Interviewer: The target is an SCP2 domain-containing protein from Lichtheimia: MSDIIVPGFKSSELIAELNKAFEGFSEEERAKLIKQVNGIFAFVIKKDGKTETFYVDVKKQGKVTRGGSQKADATITIADKDFVDLAQGKLNGQKAYMSGKLKIKGQIMLAMKLDNVFKSINPTAKL
The starting minibinder is: SKKRIIRLLYIILYNILQVMYVQAKEELRRPKDKKGAKKLKEEIKILKRQLKRLRRRLMKELS

In silico complex, binder last:
Amino acid sequence: MSDIIVPGFKSSELIAELNKAFEGFSEEERAKLIKQVNGIFAFVIKKDGKTETFYVDVKKQGKVTRGGSQKADATITIADKDFVDLAQGKLNGQKAYMSGKLKIKGQIMLAMKLDNVFKSINPTAKL
Amino acid sequence: SKKRIIRLLYIILYNILQVMYVQAKEELRRPKDKKGAKKLKEEIKILKRQLKRLRRRLMKELS
Repeated sequence: MSDIIVPGFKSSELIAELNKAFEGFSEEERAKLIKQVNGIFAFVIKKDGKTETFYVDVKKQGKVTRGGSQKADATITIADKDFVDLAQGKLNGQKAYMSGKLKIKGQIMLAMKLDNVFKSINPTAKL
Repeated sequence: SKKRIIRLLYIILYNILQVMYVQAKEELRRPKDKKGAKKLKEEIKILKRQLKRLRRRLMKELS
């Protein structure tokens, strides 16, 4: 298992599940997704004065990494609690943006391609 | 459990794209030039369609 889970960062558990799905791809599935997306997304997660950065690399490797300093094509910045609340439907994204809790920088066309990433991990016939 | 994780990720995606839609519309109110405004209008149109599809998908998965 890659070193994605960070104790105390609940968001890292969800991001680790994304990486687990990537690990399940055939080389053909991975290459197809990289060709479709060709981008790196950074999730900058904050908690208690600390920051953990998770890179969803759909440009070169087709995997998630944690830490380091990569050049991302789109960056999402949010506190750990707010990320979890957002995923659970307790926090609305537009409201989070207007209150400064959620910051997004990057290419609109690339961000739309996150749909392709998440489609690739839907229940599919891998057999 | 995998189905639940995918649902959570799609909620995240929907909210990310919704914010980018709001940001793009705000930017369109102060366009730098005609070419940039035209490109942004086209991106907003595509993004709006994608948001509509995602909302339908999420509603379909609600019991």

Designer: All structures and outcomes here are model predictions, untested by experiment.

Interviewer: Judge the design with leucine 13 to phenylalanine, glutamine 18 to aspartate and glutamine 23 to leucine, all in the binder's first helix: does binding drop?

Designer: Yes, predicted binding drops. The phenylalanine trades target Leu114 and Asp115 for Val117, and the aspartate hydrogen-bonds to target Gln94. Leucine 23 reaches target Ile108 but cannot keep glutamine's bond to the Ile104 backbone. No single cause is isolated.

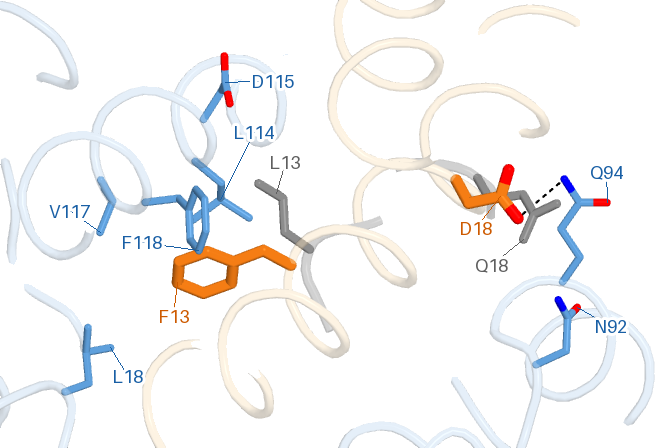
Leucine 13 to phenylalanine and glutamine 18 to aspartate (old side chains gray, new orange), with target Gln94, Asp115 and Phe118 in blue. Each close-up shows one of several predicted models, with close polar atoms joined by dashes; the text follows the consensus of the predictions, so the two can differ.

Interviewer: Does isoleucine 11 to threonine cost us anything?

Designer: No, it gains predicted binding and becomes the best design so far. Both side chains touch target Ala87, and binder Leu8 now reaches target Gln88. Perhaps a smaller, more polar residue suits this spot.

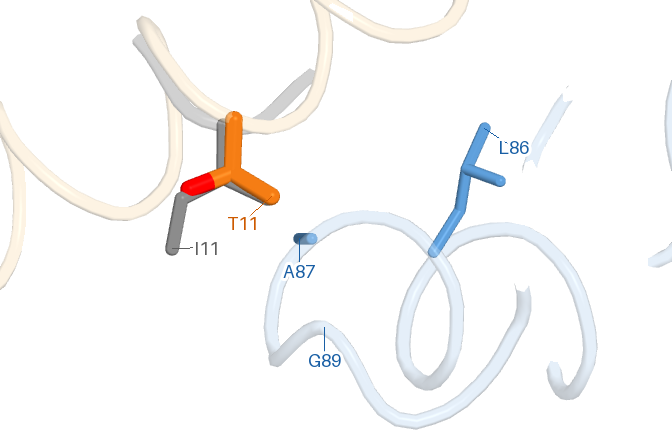
Isoleucine 11 to threonine, near target Ala87.

Interviewer: Any penalty from leucine 9 to tyrosine?

Designer: None predicted, and no bonus, so leucine stays. Tyrosine keeps target Leu14 and Phe118, adds Leu18 and Ile121, and makes backbone hydrogen bonds. More contacts need not mean a better design.

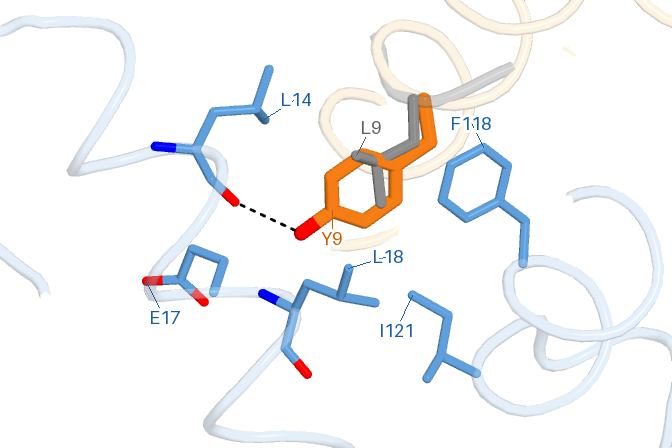
Leucine 9 to tyrosine, with target Leu14, Leu18 and Phe118.

Interviewer: Should leucine 17 to methionine go into affinity maturation?

Designer: No, it seems to undermine binding badly in the model. Leucine rests against target Ala111 and Met112, while methionine shifts to Leu114. Being greasy is apparently not enough.

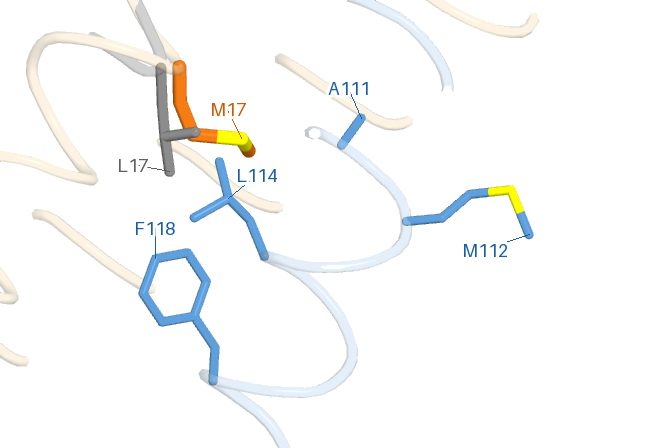
Leucine 17 to methionine, with target Ala111, Met112 and Leu114.

Interviewer: Judge leucine 8 to isoleucine, asparagine 15 to arginine and arginine 57 to asparagine: does binding drop?

Designer: Yes, the predicted drop is steep. Isoleucine loses target Ala87 and Gln88, and position 15 switches its backbone bond from target Gly93 to Gly89 and Leu91. On the binder's second helix, position 57 loses its salt bridge to target Asp115. Any of these could matter.

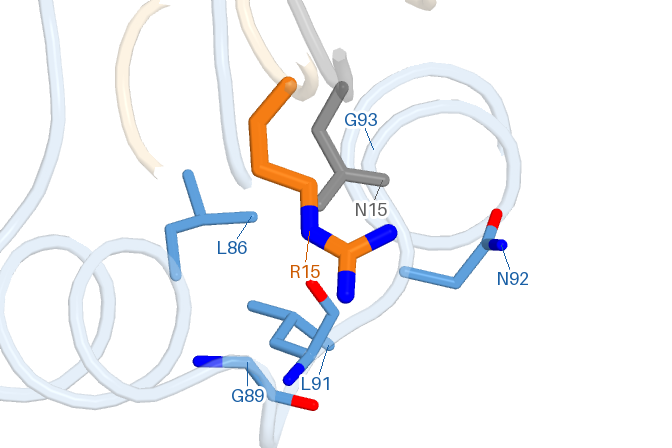
Asparagine 15 to arginine, with target Gly89, Leu91 and Gly93.

Interviewer: Does leucine 17 to aspartate cost us anything?

Designer: Yes, much predicted binding is lost. The short, charged side chain hardly reaches target Ala111 and Met112, nonpolar neighbours that probably suit it poorly.

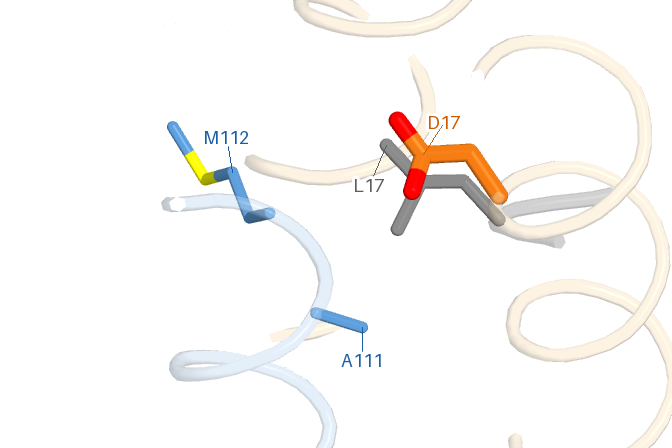
Leucine 17 to aspartate, beside target Ala111 and Met112.

Interviewer: Any penalty from glutamate 26 to glutamine?

Designer: Neither penalty nor bonus is predicted, and glutamate stays. Both hydrogen-bond to target Tyr97, so the charge looks dispensable.

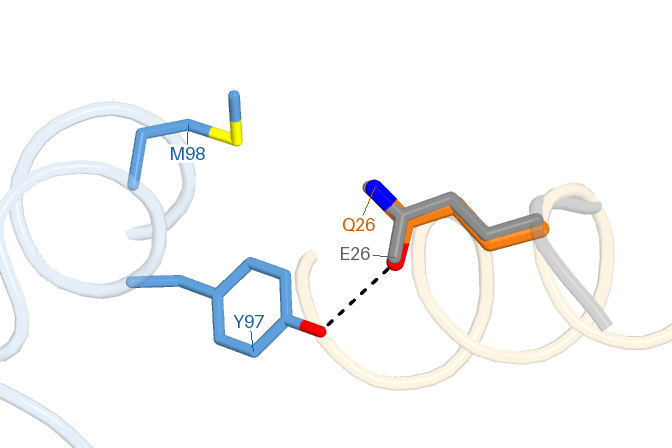
Glutamate 26 to glutamine, with target Tyr97.

Interviewer: Should valine 19 to glutamate, glutamine 23 to aspartate and arginine 57 to alanine go forward?

Designer: No, predicted binding collapses, with no reliable placement of the binder. The old residues covered target Gly93, Tyr97 and Ile104 and paired with Asp115. Putting two acids by a largely nonpolar patch while removing a salt bridge may be too much.

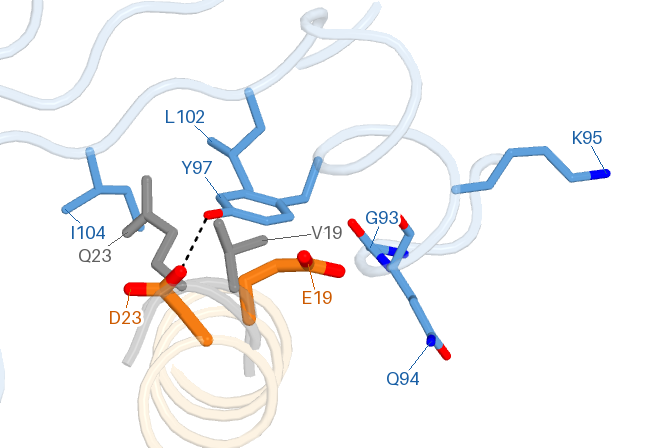
Valine 19 to glutamate and glutamine 23 to aspartate, with target Tyr97 and Ile104.

Interviewer: Judge leucine 13 to phenylalanine, leucine 17 to isoleucine and leucine 54 to glutamine: does binding drop?

Designer: Yes, sharply, by prediction. Phenylalanine again moves toward target Val117, and isoleucine leaves target Ala111 and Met112 for Leu114, as methionine did. The design suffers despite a new hydrogen bond from glutamine 54 to target Asp115.

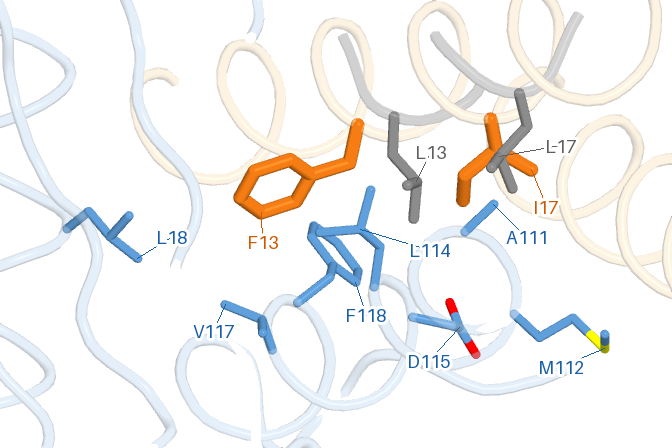
Leucine 13 to phenylalanine and leucine 17 to isoleucine, with target Met112, Leu114 and Val117.

Interviewer: Do lysine 2 to methionine, methionine 20 to leucine and glutamine 23 to methionine cost us anything?

Designer: No, predicted binding improves, and this is now the best design so far. Position 2 lets go of target Pro123. Leucine 20 exchanges target Ile104 for Met112, and methionine 23 adds target Ile108 to Tyr97. Better nonpolar packing is plausible, though the three share the credit.

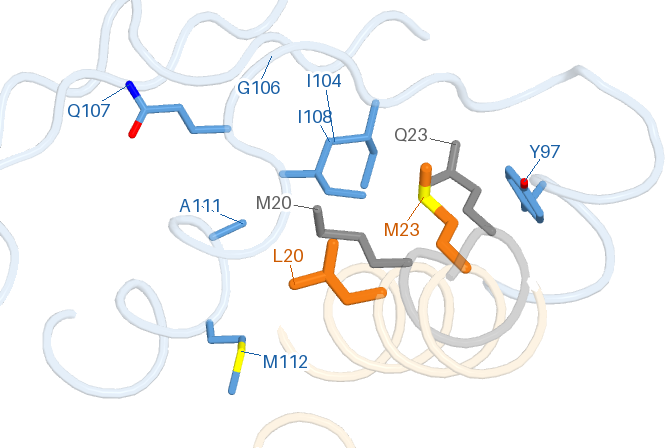
Methionine 20 to leucine and glutamine 23 to methionine, with target Tyr97, Ile108 and Met112.

Interviewer: Any penalty from isoleucine 12 to leucine, leucine 17 to histidine and lysine 39 to glutamate?

Designer: Yes, a predicted penalty. Position 12 keeps target Phe83, Leu86 and Ala87, and position 39 has no lasting contact either way. Histidine meets target Met112, which leucine now only grazes. Position 17 is a suspect, but isn't isolated here.

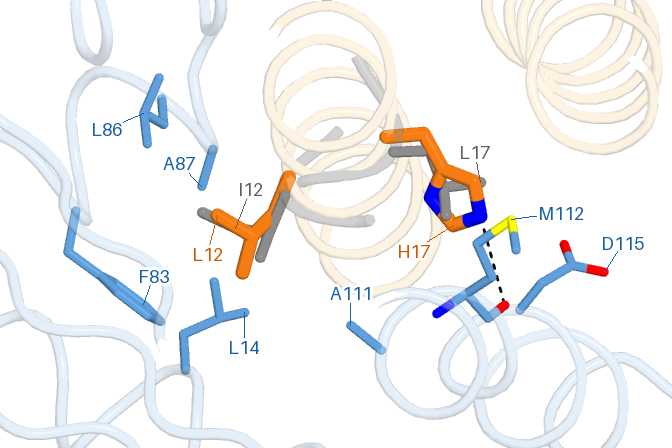
Isoleucine 12 to leucine and leucine 17 to histidine, with target Phe83, Leu86 and Met112.

Interviewer: Should leucine 17 to histidine go forward alone?

Designer: No, it seems to weaken modelled binding greatly. Histidine only brushes target Met112 and Asp115, while binder Ile12 and Ile16 lose contacts. Leucine's shape may help seat the helix despite its light touch.

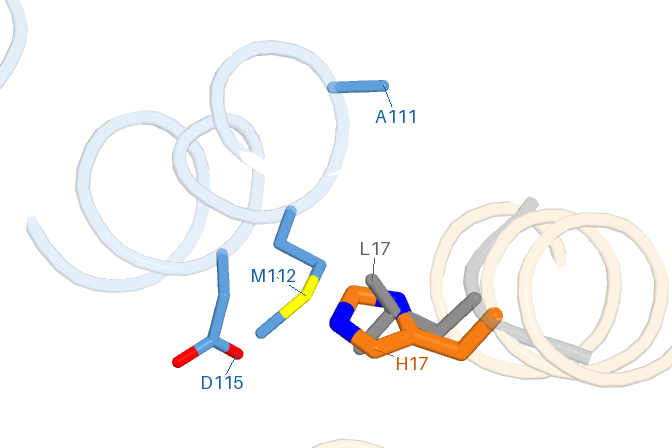
Leucine 17 to histidine, with target Met112 and Asp115.

Interviewer: Judge isoleucine 16 to leucine, glutamate 43 to glycine and leucine 62 to lysine: does binding drop?

Designer: Yes, predicted binding falls. Position 16 keeps target Phe43 but swaps Ile76 for Leu102. Glycine gives up most contact with target Met109 and Met112, and may loosen the second helix. Position 62, in a loop, stays off the interface. The causes can't be separated.

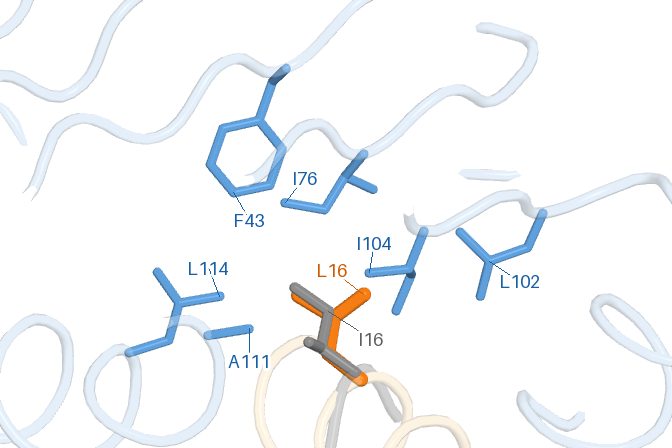
Isoleucine 16 to leucine, with target Phe43, Ile76 and Leu102.

Interviewer: Do leucine 8 to methionine, valine 19 to threonine and methionine 23 to tyrosine cost us anything?

Designer: No, predicted binding holds, but none is kept. Methionine loses target Gln88, threonine bonds to the target's Gly93 backbone but loses Ile104, and tyrosine adds target Met109. Gains and losses may cancel.

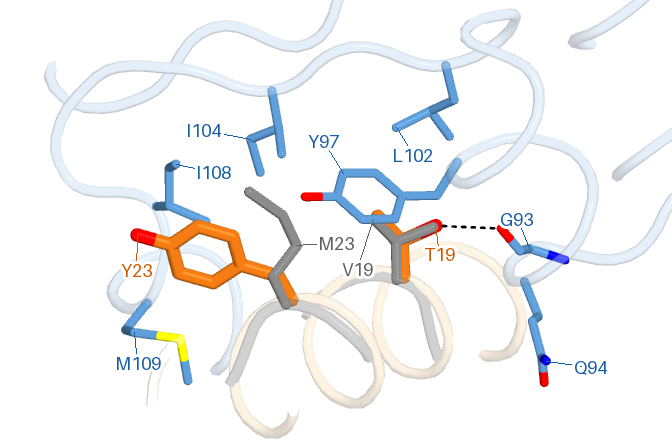
Valine 19 to threonine and methionine 23 to tyrosine, with target Gly93, Tyr97 and Met109.

Interviewer: Any penalty from tyrosine 10 to alanine, isoleucine 12 to leucine and leucine 13 to serine?

Designer: None predicted, nor any bonus, so they're set aside. Alanine abandons target Phe118 and Ile121, while leucine 12 picks up Phe118. Serine trades packing on target Leu114 and Phe118 for a hydrogen bond to Asp115, perhaps compensating.

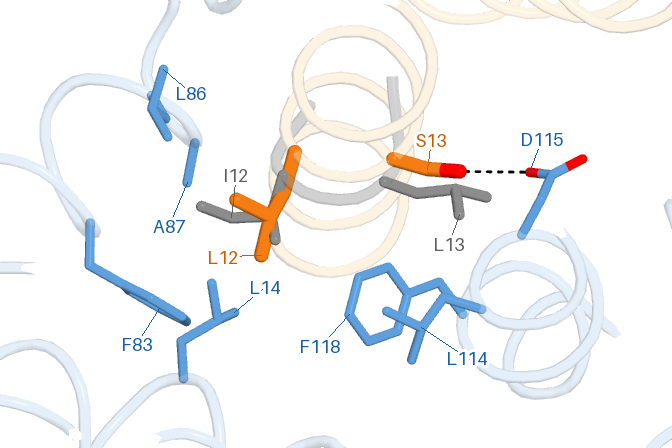
Isoleucine 12 to leucine and leucine 13 to serine, with target Phe83, Asp115 and Phe118.

Interviewer: Should leucine 13 to aspartate go forward?

Designer: It's optional, as predicted binding seems unaffected, and leucine stays. Aspartate loses target Leu114 and sits near the like-charged Asp115. The contacts don't explain this tolerance.

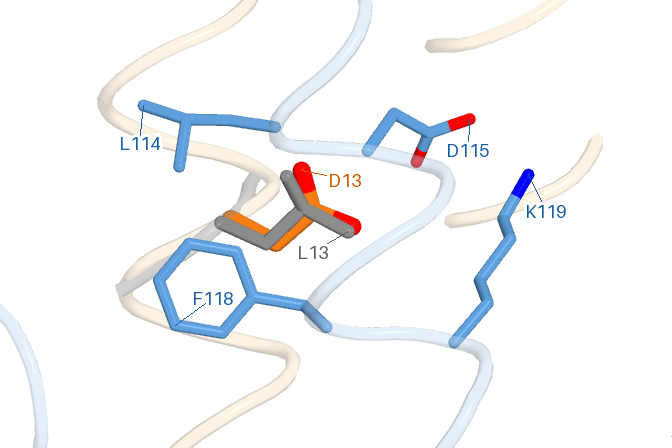
Leucine 13 to aspartate, with target Leu114, Asp115 and Phe118.

Interviewer: Judge valine 19 to alanine: does binding drop?

Designer: No, it holds steady in the model, and valine is retained. Alanine only skims target Gly93, Tyr97, Leu102 and Ile104, so valine's packing there seems nonessential.

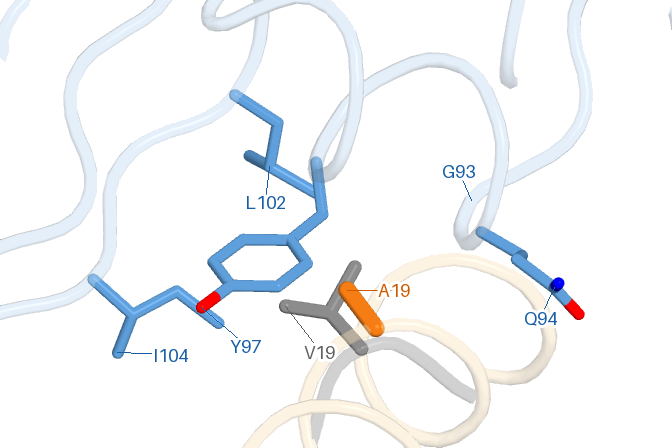
Valine 19 to alanine, with target Tyr97, Leu102 and Ile104.

Interviewer: Does leucine 54 to glutamate cost us anything?

Designer: Yes, the predicted loss is large. Leucine scarcely touches target Asp115, whereas glutamate brings a negative charge close to it. Repulsion may contribute, but the design with neutral glutamine here also fared badly, so losing leucine could matter too.

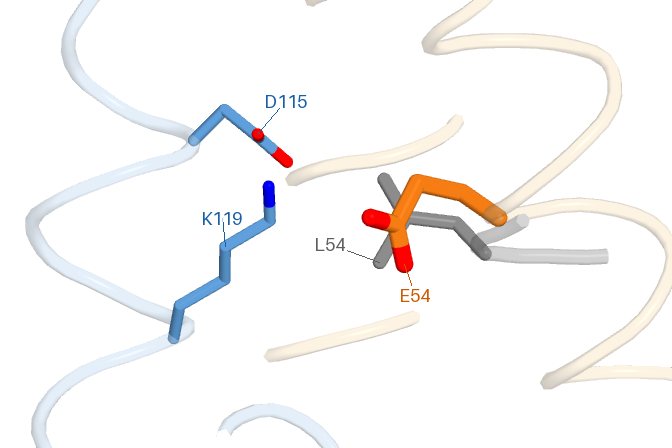
Leucine 54 to glutamate, with target Asp115 and Lys119.

Interviewer: Which design is best overall?

Designer: The one combining lysine 2 to methionine, isoleucine 11 to threonine, methionine 20 to leucine and glutamine 23 to methionine. Its interface is confidently modelled, and it is predicted to bind far better than the start: SMKRIIRLLYTILYNILQVLYVMAKEELRRPKDKKGAKKLKEEIKILKRQLKRLRRRLMKELS

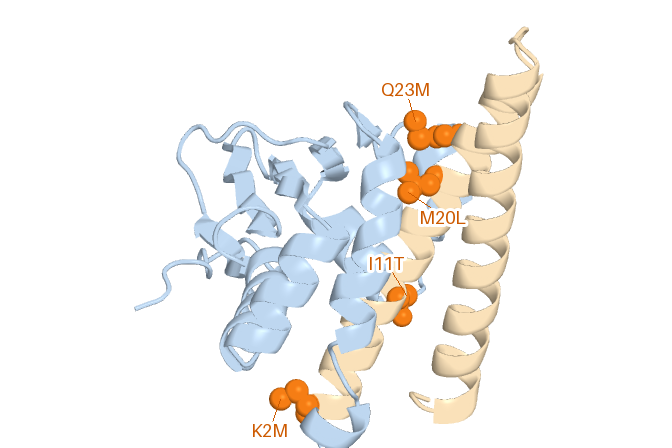
The final complex, target pale blue and binder pale orange, with changed side chains as orange spheres.

Interviewer: What does this target want from a binder?

Designer: The predictions favor a largely nonpolar face on the first helix. Binder Leu8 and Leu9 cover target Leu14, Ile12 meets target Phe83 and Leu86, and Ile16 reaches target Phe43 and Ile76. Binder Leu20 and Met23 share target Ile108. Among polar residues, they favor threonine at 11, and the best design keeps asparagine 15 bonded to the target backbone and second-helix hydrogen bonds or salt bridges to target Asp115.

They also favor keeping leucine at binder positions 17 and 54, however light the contact. Position 9 tolerates tyrosine, 13 aspartate, 19 alanine and 26 glutamine. Phenylalanine at 13, acids at 19 and 23, and removal of arginine 57 look best avoided, though each appears only alongside other substitutions.